Biochemist: The target is glycine--tRNA ligase from Petrosaviidae, possibly a single domain of it: QMEAFSRTEDFPKIVEAYSRPVRIIRGKQIESAWEVDASVFEKDEEKALWSAYLEAVDKIHPGVDVKTFVEASLLLIQPLEDFFNNVFVMAEDEKIRNNRLALLQKVASLTKGIADLSVLPGF

The starting minibinder is: SNNMSADELADLGLEYAEDFFGGGASKKEKKFQERIAKKAGKILEKYDLSDEKKKNILALLALVMAVDPDKPEETVIEIIEKLIKIFQN

Modelled complex:
């Protein structure tokens, strides 16, 4: 019941939450998949975002419907907000900077699930 | 309510698309966004969906266009129809 009301208003929030990661990755022209090294994280907000990503990506797979995609993406709203409020993506240390960009690349890549809906069976 | 016109829906769709591109869209990308937004507005206007559901569809459509700006227009139109079916129930 409460989830039904939240679902109606959650879609613009999900789109807004993804907009920053997508813009950053697009602006840096990062096209190859990068690996995230959890041992490099400095901030709790990096760890929290990574944990939320791992949970979301476990649910967002080929054949996922739009409702499931949106519901899994709700896990990312607060961690993304906390990350951007407390973490400087462009750290001076190259290893830390690249790991933060890799983390955002992973989050942005979740949107490919919805973009490929026309080619997935059962959708 | 269910009062938004095709033009109002198209304008909103363009607003959502601008969120993803941050003003950095190429001329080709802007023309693509405009064509899709106009078609989406005309399609959505015909359905008995609440304005809130129509707004949700437009936001998700903006995400689709941002992820793959080279996606064929025909495929994007099919996605609009699929989203409408989802939100009808």

Structural biologist: Every structure and binding outcome we discuss is a computational prediction, with no measurement behind it.

Biochemist: Does F20Y in the binder hurt or help binding?

Structural biologist: Neither, by the prediction. The mutation adds a hydroxyl to the ring of Phe20 in helix 1. The binder cannot be placed reliably on the target with either residue, so there are no contacts to compare. The starting design remains our reference.

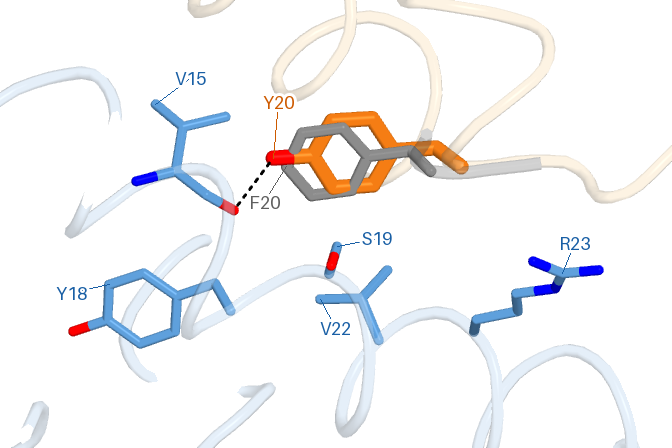
F20Y near target Ser19, Val22 and Arg23, with the old side chain in gray, the new one in orange and target residues in blue. These views use one predicted model apiece and draw its polar contacts as dashes; the discussion ignores those that don't recur across predictions.

Biochemist: What happens to binding in the F87I variant?

Structural biologist: It likely stays put, the model says. Trading an aromatic ring for a smaller, branched side chain in helix 4 leaves the docking just as uncertain, and the mutation is dropped.

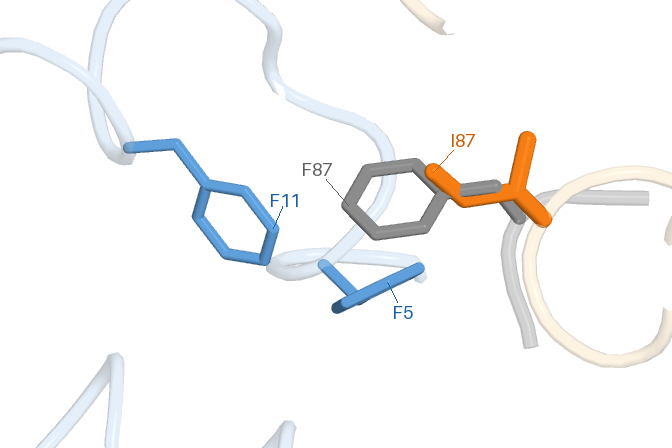
F87I beside target Phe5 and Phe11.

Biochemist: What would you expect from I86F?

Structural biologist: Expect much stronger binding, probably. With Ile86 in helix 4 there is no dependable binding mode, whereas Phe86 settles against target Phe11, Val66, Lys67 and Val70. I infer that the broad, flat ring anchors the binder on this largely nonpolar patch, where even lysine offers a stretch of hydrocarbon. This variant becomes the reference.

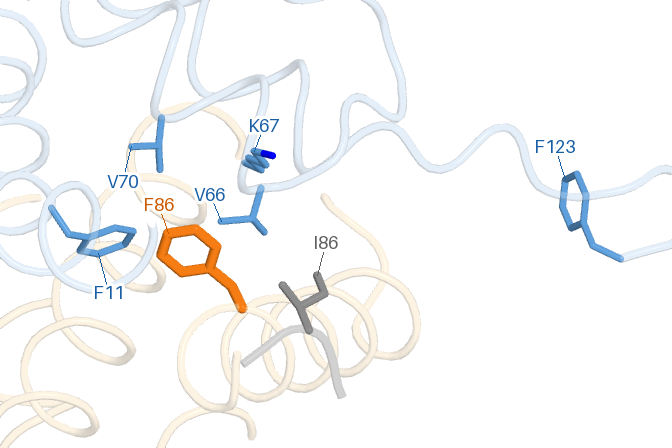
I86F among target Phe11, Val66, Lys67 and Val70.

Biochemist: If we make E29Q, do we lose affinity?

Structural biologist: Yes, predicted affinity falls sharply. Glu29 in binder helix 2 forms a salt bridge with target Arg26, while glutamine finds no lasting partner. Binder Asn56 gains contact with target Pro12, but binder Leu60 loses target Ile114. Since glutamine is similar in size but neutral, the charge is probably what matters. We keep Glu29.

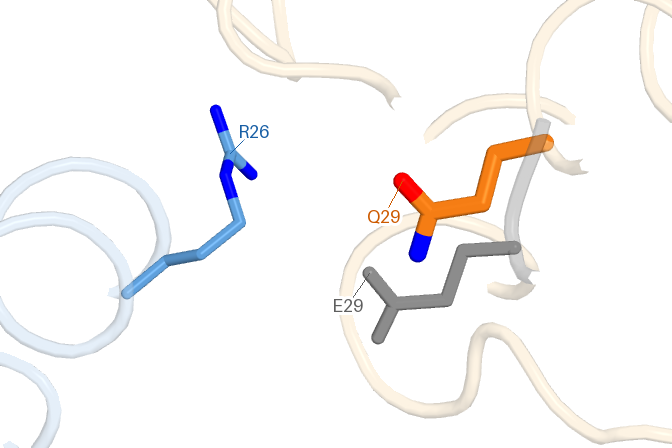
E29Q beside target Arg26.

Biochemist: Gain, loss or no change from L60K?

Structural biologist: A predicted loss. Leu60 in binder helix 3 rests against target Phe11 and Ile114. With lysine the binder docks differently, and the new residue hydrogen-bonds to the backbone of target Pro62 and Val64 while touching Val66 and Ile114. The charge presumably suits the original nonpolar site poorly, and the new arrangement does not make up for it.

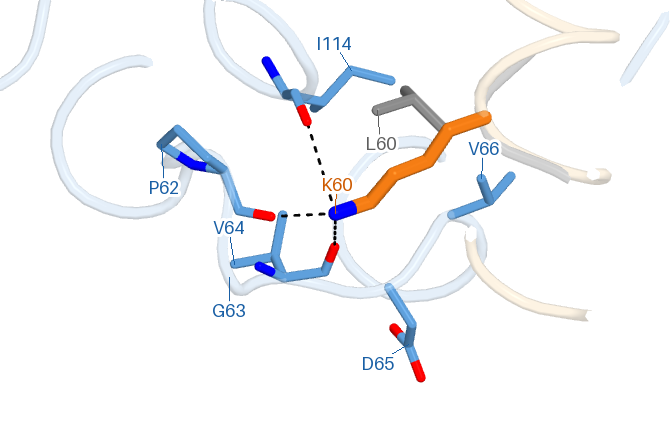
L60K near target Pro62, Val64, Val66 and Ile114, with the old binder laid onto the new pose.

Biochemist: Tell me whether L60I hurts or helps.

Structural biologist: It hurts badly in the prediction. Leucine's fit against target Phe11 and Ile114 gives way to a complex with no trustworthy placement. Isoleucine is just as greasy but branches closer to the backbone, which suggests that shape matters here as well as hydrophobicity. Leu60 stays.

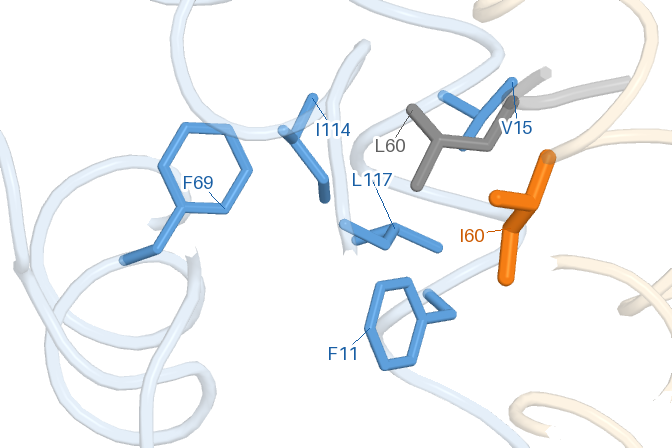
L60I among target Phe11, Val15, Phe69 and Ile114.

Biochemist: How does binding respond to L63F?

Structural biologist: It is predicted to go down a long way. Leu63, also in binder helix 3, nestles against target Val15, Tyr18 and Val22. With phenylalanine the docking becomes uncertain, perhaps because a rigid ring cannot fit the space that leucine occupies.

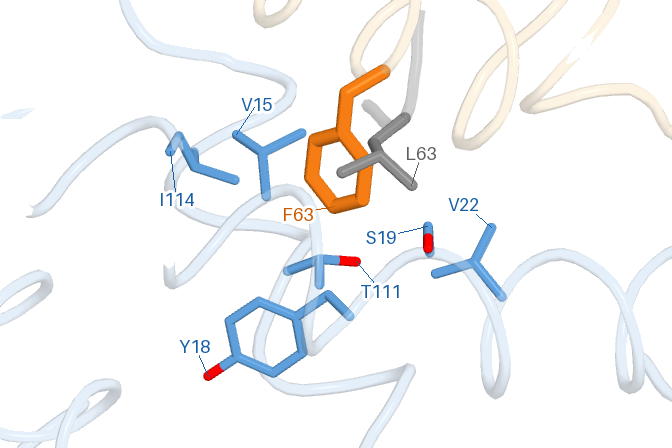
L63F beside target Val15, Tyr18 and Val22.

Biochemist: What should I expect if L63W is applied?

Structural biologist: Expect much weaker binding. Tryptophan keeps target Tyr18 but exchanges Val15 and Val22 for Phe69, Thr111 and Ile114, and the binder shifts. Its Asp19 trades a salt bridge with target Arg23 for a backbone hydrogen bond, and its Phe20 leaves that arginine and meets target Val15. Binder Ala66 loses target Arg26, while binder Val67 gains target Ala115. The extra bulk seems to push the interface out of register, so we keep Leu63.

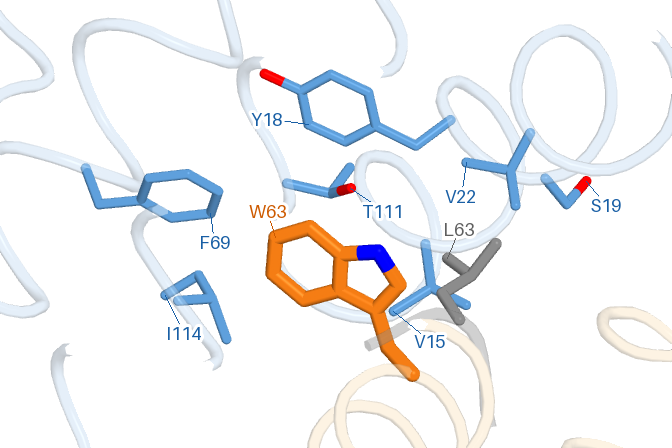
L63W among target Tyr18, Phe69, Thr111 and Ile114.

Biochemist: Do we lose affinity with F86L?

Structural biologist: Yes, computed affinity falls steeply. Binder Phe86 lies against target Phe11, Val66, Lys67 and Val70, and with leucine the binder no longer finds a definite seat. Like the original isoleucine, leucine is nonpolar but apparently cannot stand in for the ring.

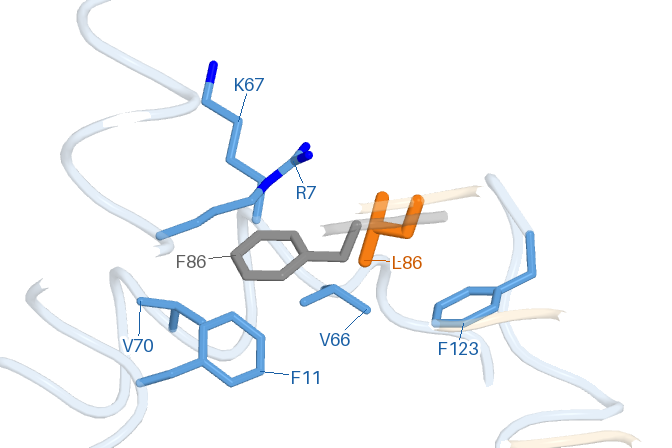
F86L near target Phe11, Val66, Lys67 and Val70.

Biochemist: Is E29M a gain, a loss or no change?

Structural biologist: A large modelled loss. Methionine has the reach of glutamate but cannot form its salt bridge to target Arg26, and the binder's placement becomes unreliable. Together with the glutamine result, this points to a need for negative charge.

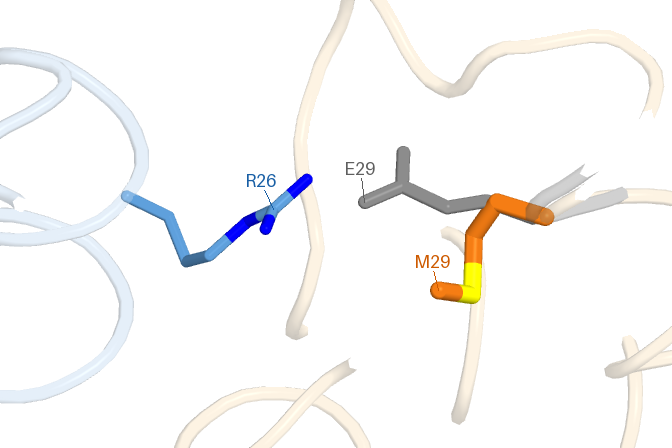
E29M beside target Arg26, with the variant laid onto the earlier design's pose.

Biochemist: Does F86W help or hurt?

Structural biologist: It is predicted to hurt greatly. Tryptophan retains target Phe11 and Val66 and adds packing and a backbone hydrogen bond with Arg7, but gives up Lys67 and Val70. Elsewhere, binder Phe20, Asn56 and Leu63 gain target Val22, Pro12 and Thr111, respectively. However, target Arg23 loses both its salt bridge to binder Asp19 and its packing with Phe20, and binder Leu63 leaves target Val15. The larger ring may be accommodated at the expense of distant contacts. The reference still carries only I86F.

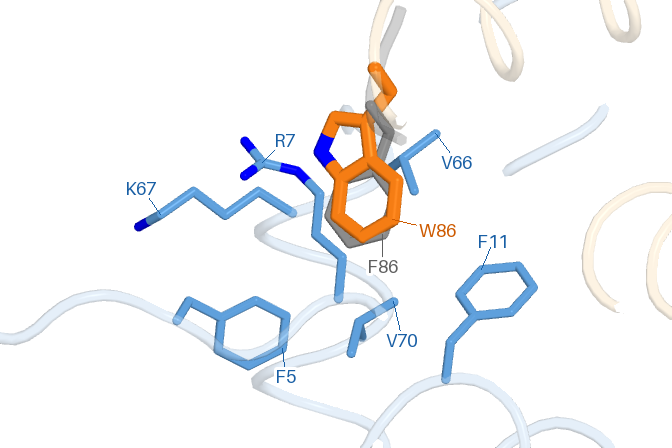
F86W among target Arg7, Phe11, Val66 and Lys67.

Biochemist: What happens to binding with F20L?

Structural biologist: It likely goes up, according to the prediction. Leucine in helix 1 touches target Ser19 and Arg23, just as phenylalanine does, so the contacts alone don't explain the gain. A smaller side chain may simply sit more comfortably there. F20L joins I86F in the reference.

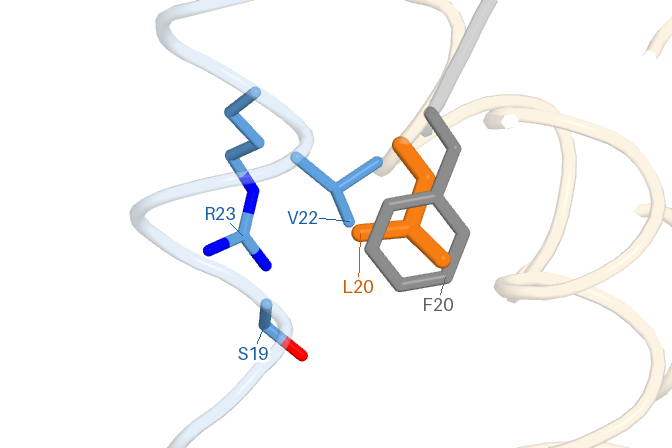
F20L beside target Ser19, Val22 and Arg23.

Biochemist: What would you expect of F86R against this target?

Structural biologist: Expect far weaker binding, most likely. In this reference, binder Phe86 contacts target Phe5, Arg7, Phe11, Val66 and Lys67, with a backbone hydrogen bond to Arg7. Arginine leaves no credible docking. Plausibly, a positive charge is unwelcome on a nonpolar patch flanked by the target's own Arg7 and Lys67.

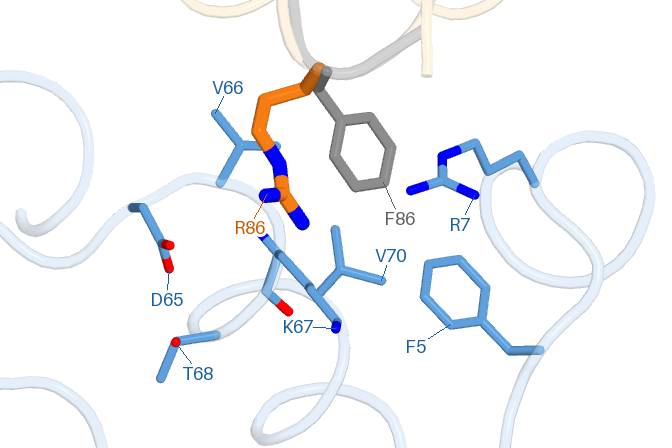
F86R near target Arg7, Val66 and Lys67, with the variant laid onto the earlier design's pose.

Biochemist: If we make F86I, does affinity drop?

Structural biologist: Yes, heavily, in the model. Restoring the starting isoleucine removes the ring from the patch around target Phe11 and Val66, and the binding mode is again unresolved. Binder Leu20 evidently cannot compensate.

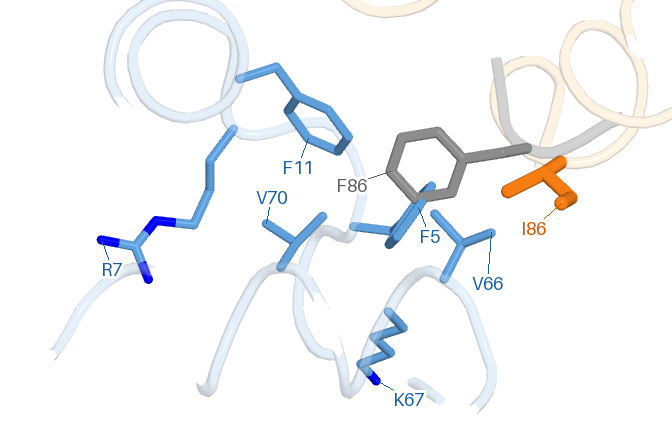
F86I among target Arg7, Phe11, Val66 and Lys67.

Biochemist: Gain, loss or no change from F86Y?

Structural biologist: Essentially no predicted change. Tyrosine loses target Phe5 but preserves the packing with Arg7, Phe11, Val66 and Lys67 and the backbone hydrogen bond to Arg7. The six-membered aromatic ring looks like the important feature, with the hydroxyl tolerated. The reference keeps Phe86.

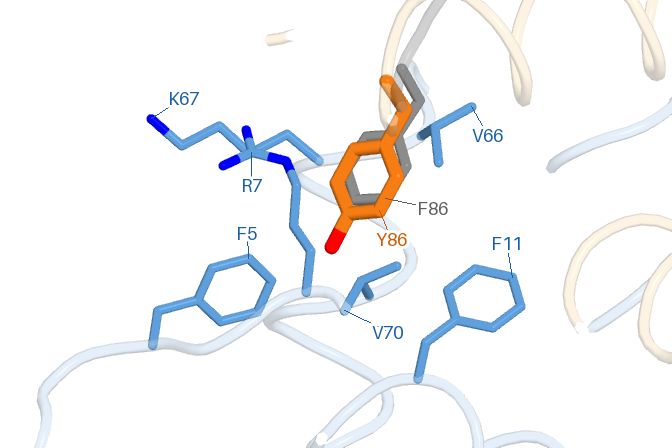
F86Y among target Phe5, Arg7, Phe11, Val66 and Lys67.

Biochemist: Would E78S hurt or help the binder?

Structural biologist: It helps, by the prediction. Neither glutamate nor serine at this helix 4 position makes a persistent contact with the target, and the only contact change is that binder Phe86 loses target Phe5. That doesn't account for the improvement. The reference now carries E78S along with F20L and I86F.

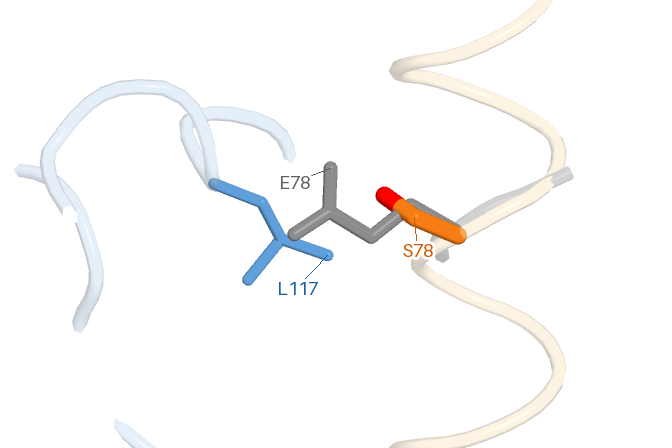
E78S with target Leu117.

Biochemist: What happens to binding with F87I on this reference?

Structural biologist: Modelled binding goes down sharply. Both side chains touch target Phe11, but binder Lys82 loses its hydrogen bond to the backbone of target Ile114. The ring may help hold helix 4 in position. The same mutation is neutral in the starting design, presumably because there is no settled interface to disturb. Phe87 stays.

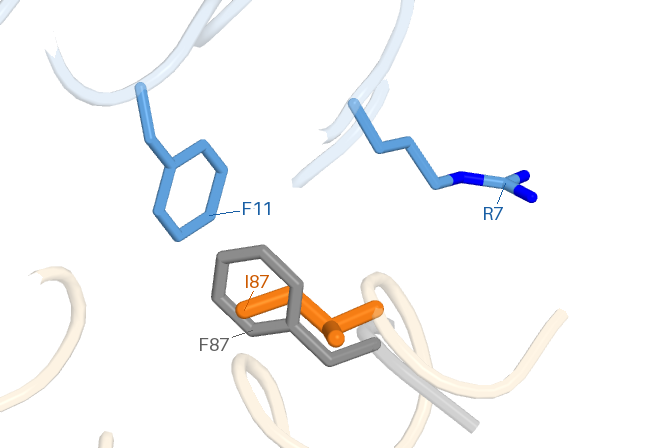
F87I beside target Arg7 and Phe11.

Biochemist: And what would you expect from L60F?

Structural biologist: Expect roughly unchanged binding. Binder Leu60 now lies against target Phe11 and Phe69, and phenylalanine keeps both while also reaching Val15 and Ile114. The site appears to have room for a ring, though touching more residues brings no clear benefit. We keep leucine.

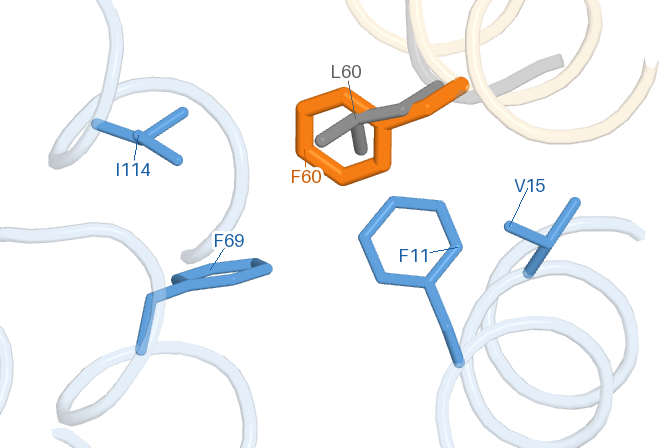
L60F among target Phe11, Val15, Phe69 and Ile114.

Biochemist: If we make F86Y with Ser78 in the binder, do we lose affinity?

Structural biologist: No, predicted affinity is about the same. Tyrosine holds the backbone hydrogen bond to target Arg7 and the packing with Arg7, Phe11, Val66 and Lys67, and it adds Val70. The two rings again seem interchangeable, and the reference is unchanged.

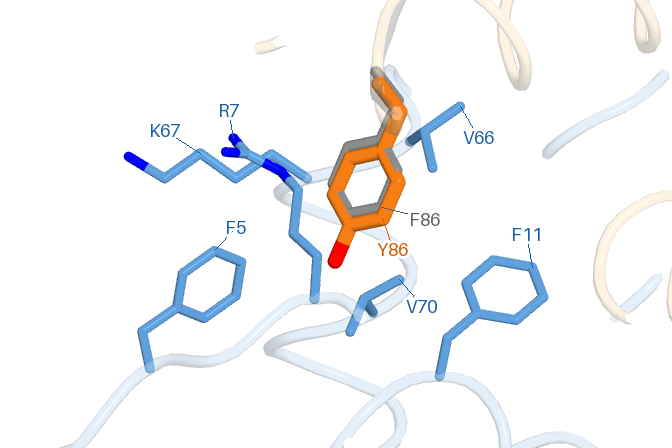
F86Y among target Arg7, Phe11, Val66, Lys67 and Val70.

Biochemist: Which design comes out best overall?

Structural biologist: The one carrying F20L, E78S and I86F. It is predicted to bind far better than the start, and its interface is modelled with confidence: SNNMSADELADLGLEYAEDLFGGGASKKEKKFQERIAKKAGKILEKYDLSDEKKKNILALLALVMAVDPDKPEETVISIIEKLIKFFQN

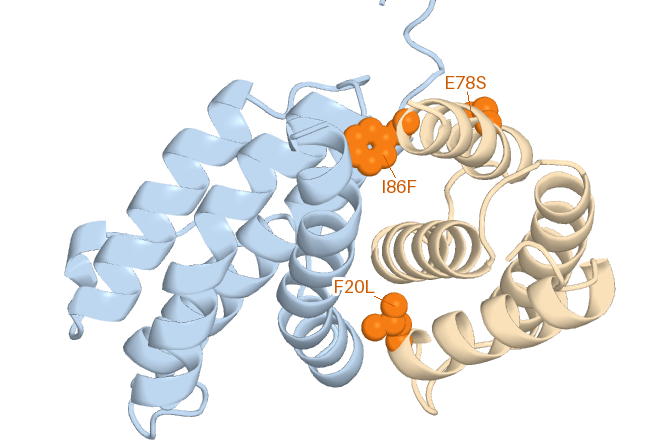
The whole final complex, with the target in pale blue, the binder in pale orange and the side chains changed by F20L, E78S and I86F as orange spheres.

Biochemist: So what does this target want from a binder?

Structural biologist: The predictions favor a closely fitted nonpolar core around target Phe11 and Val66. In binder helix 4, that means phenylalanine or tyrosine at 86 and phenylalanine at 87, alongside Leu83. In helix 3, they favor leucine or phenylalanine at 60, and leucine at 63 against target Val15, Tyr18 and Val22.

They also favor acidic partners for the target's arginines: binder Glu29 for Arg26 and, judging by contacts alone, Asp19 for Arg23. Leucine does better than phenylalanine at binder position 20, and serine better than glutamate at 78, for reasons the contacts leave open. Binder Lys82 hydrogen-bonds to the backbone of target Val64 and Ile114, and binder Lys71, Thr75 and Ile79 gather around target Ala115, though no mutation tests their importance.

The predictions argue against neutralizing binder position 29, putting lysine or isoleucine at 60, enlarging 63 to an aromatic, or using isoleucine at 87. At 86, they disfavor leucine, isoleucine, arginine and tryptophan alike, which suggests that this patch wants both an aromatic ring and one of a particular size.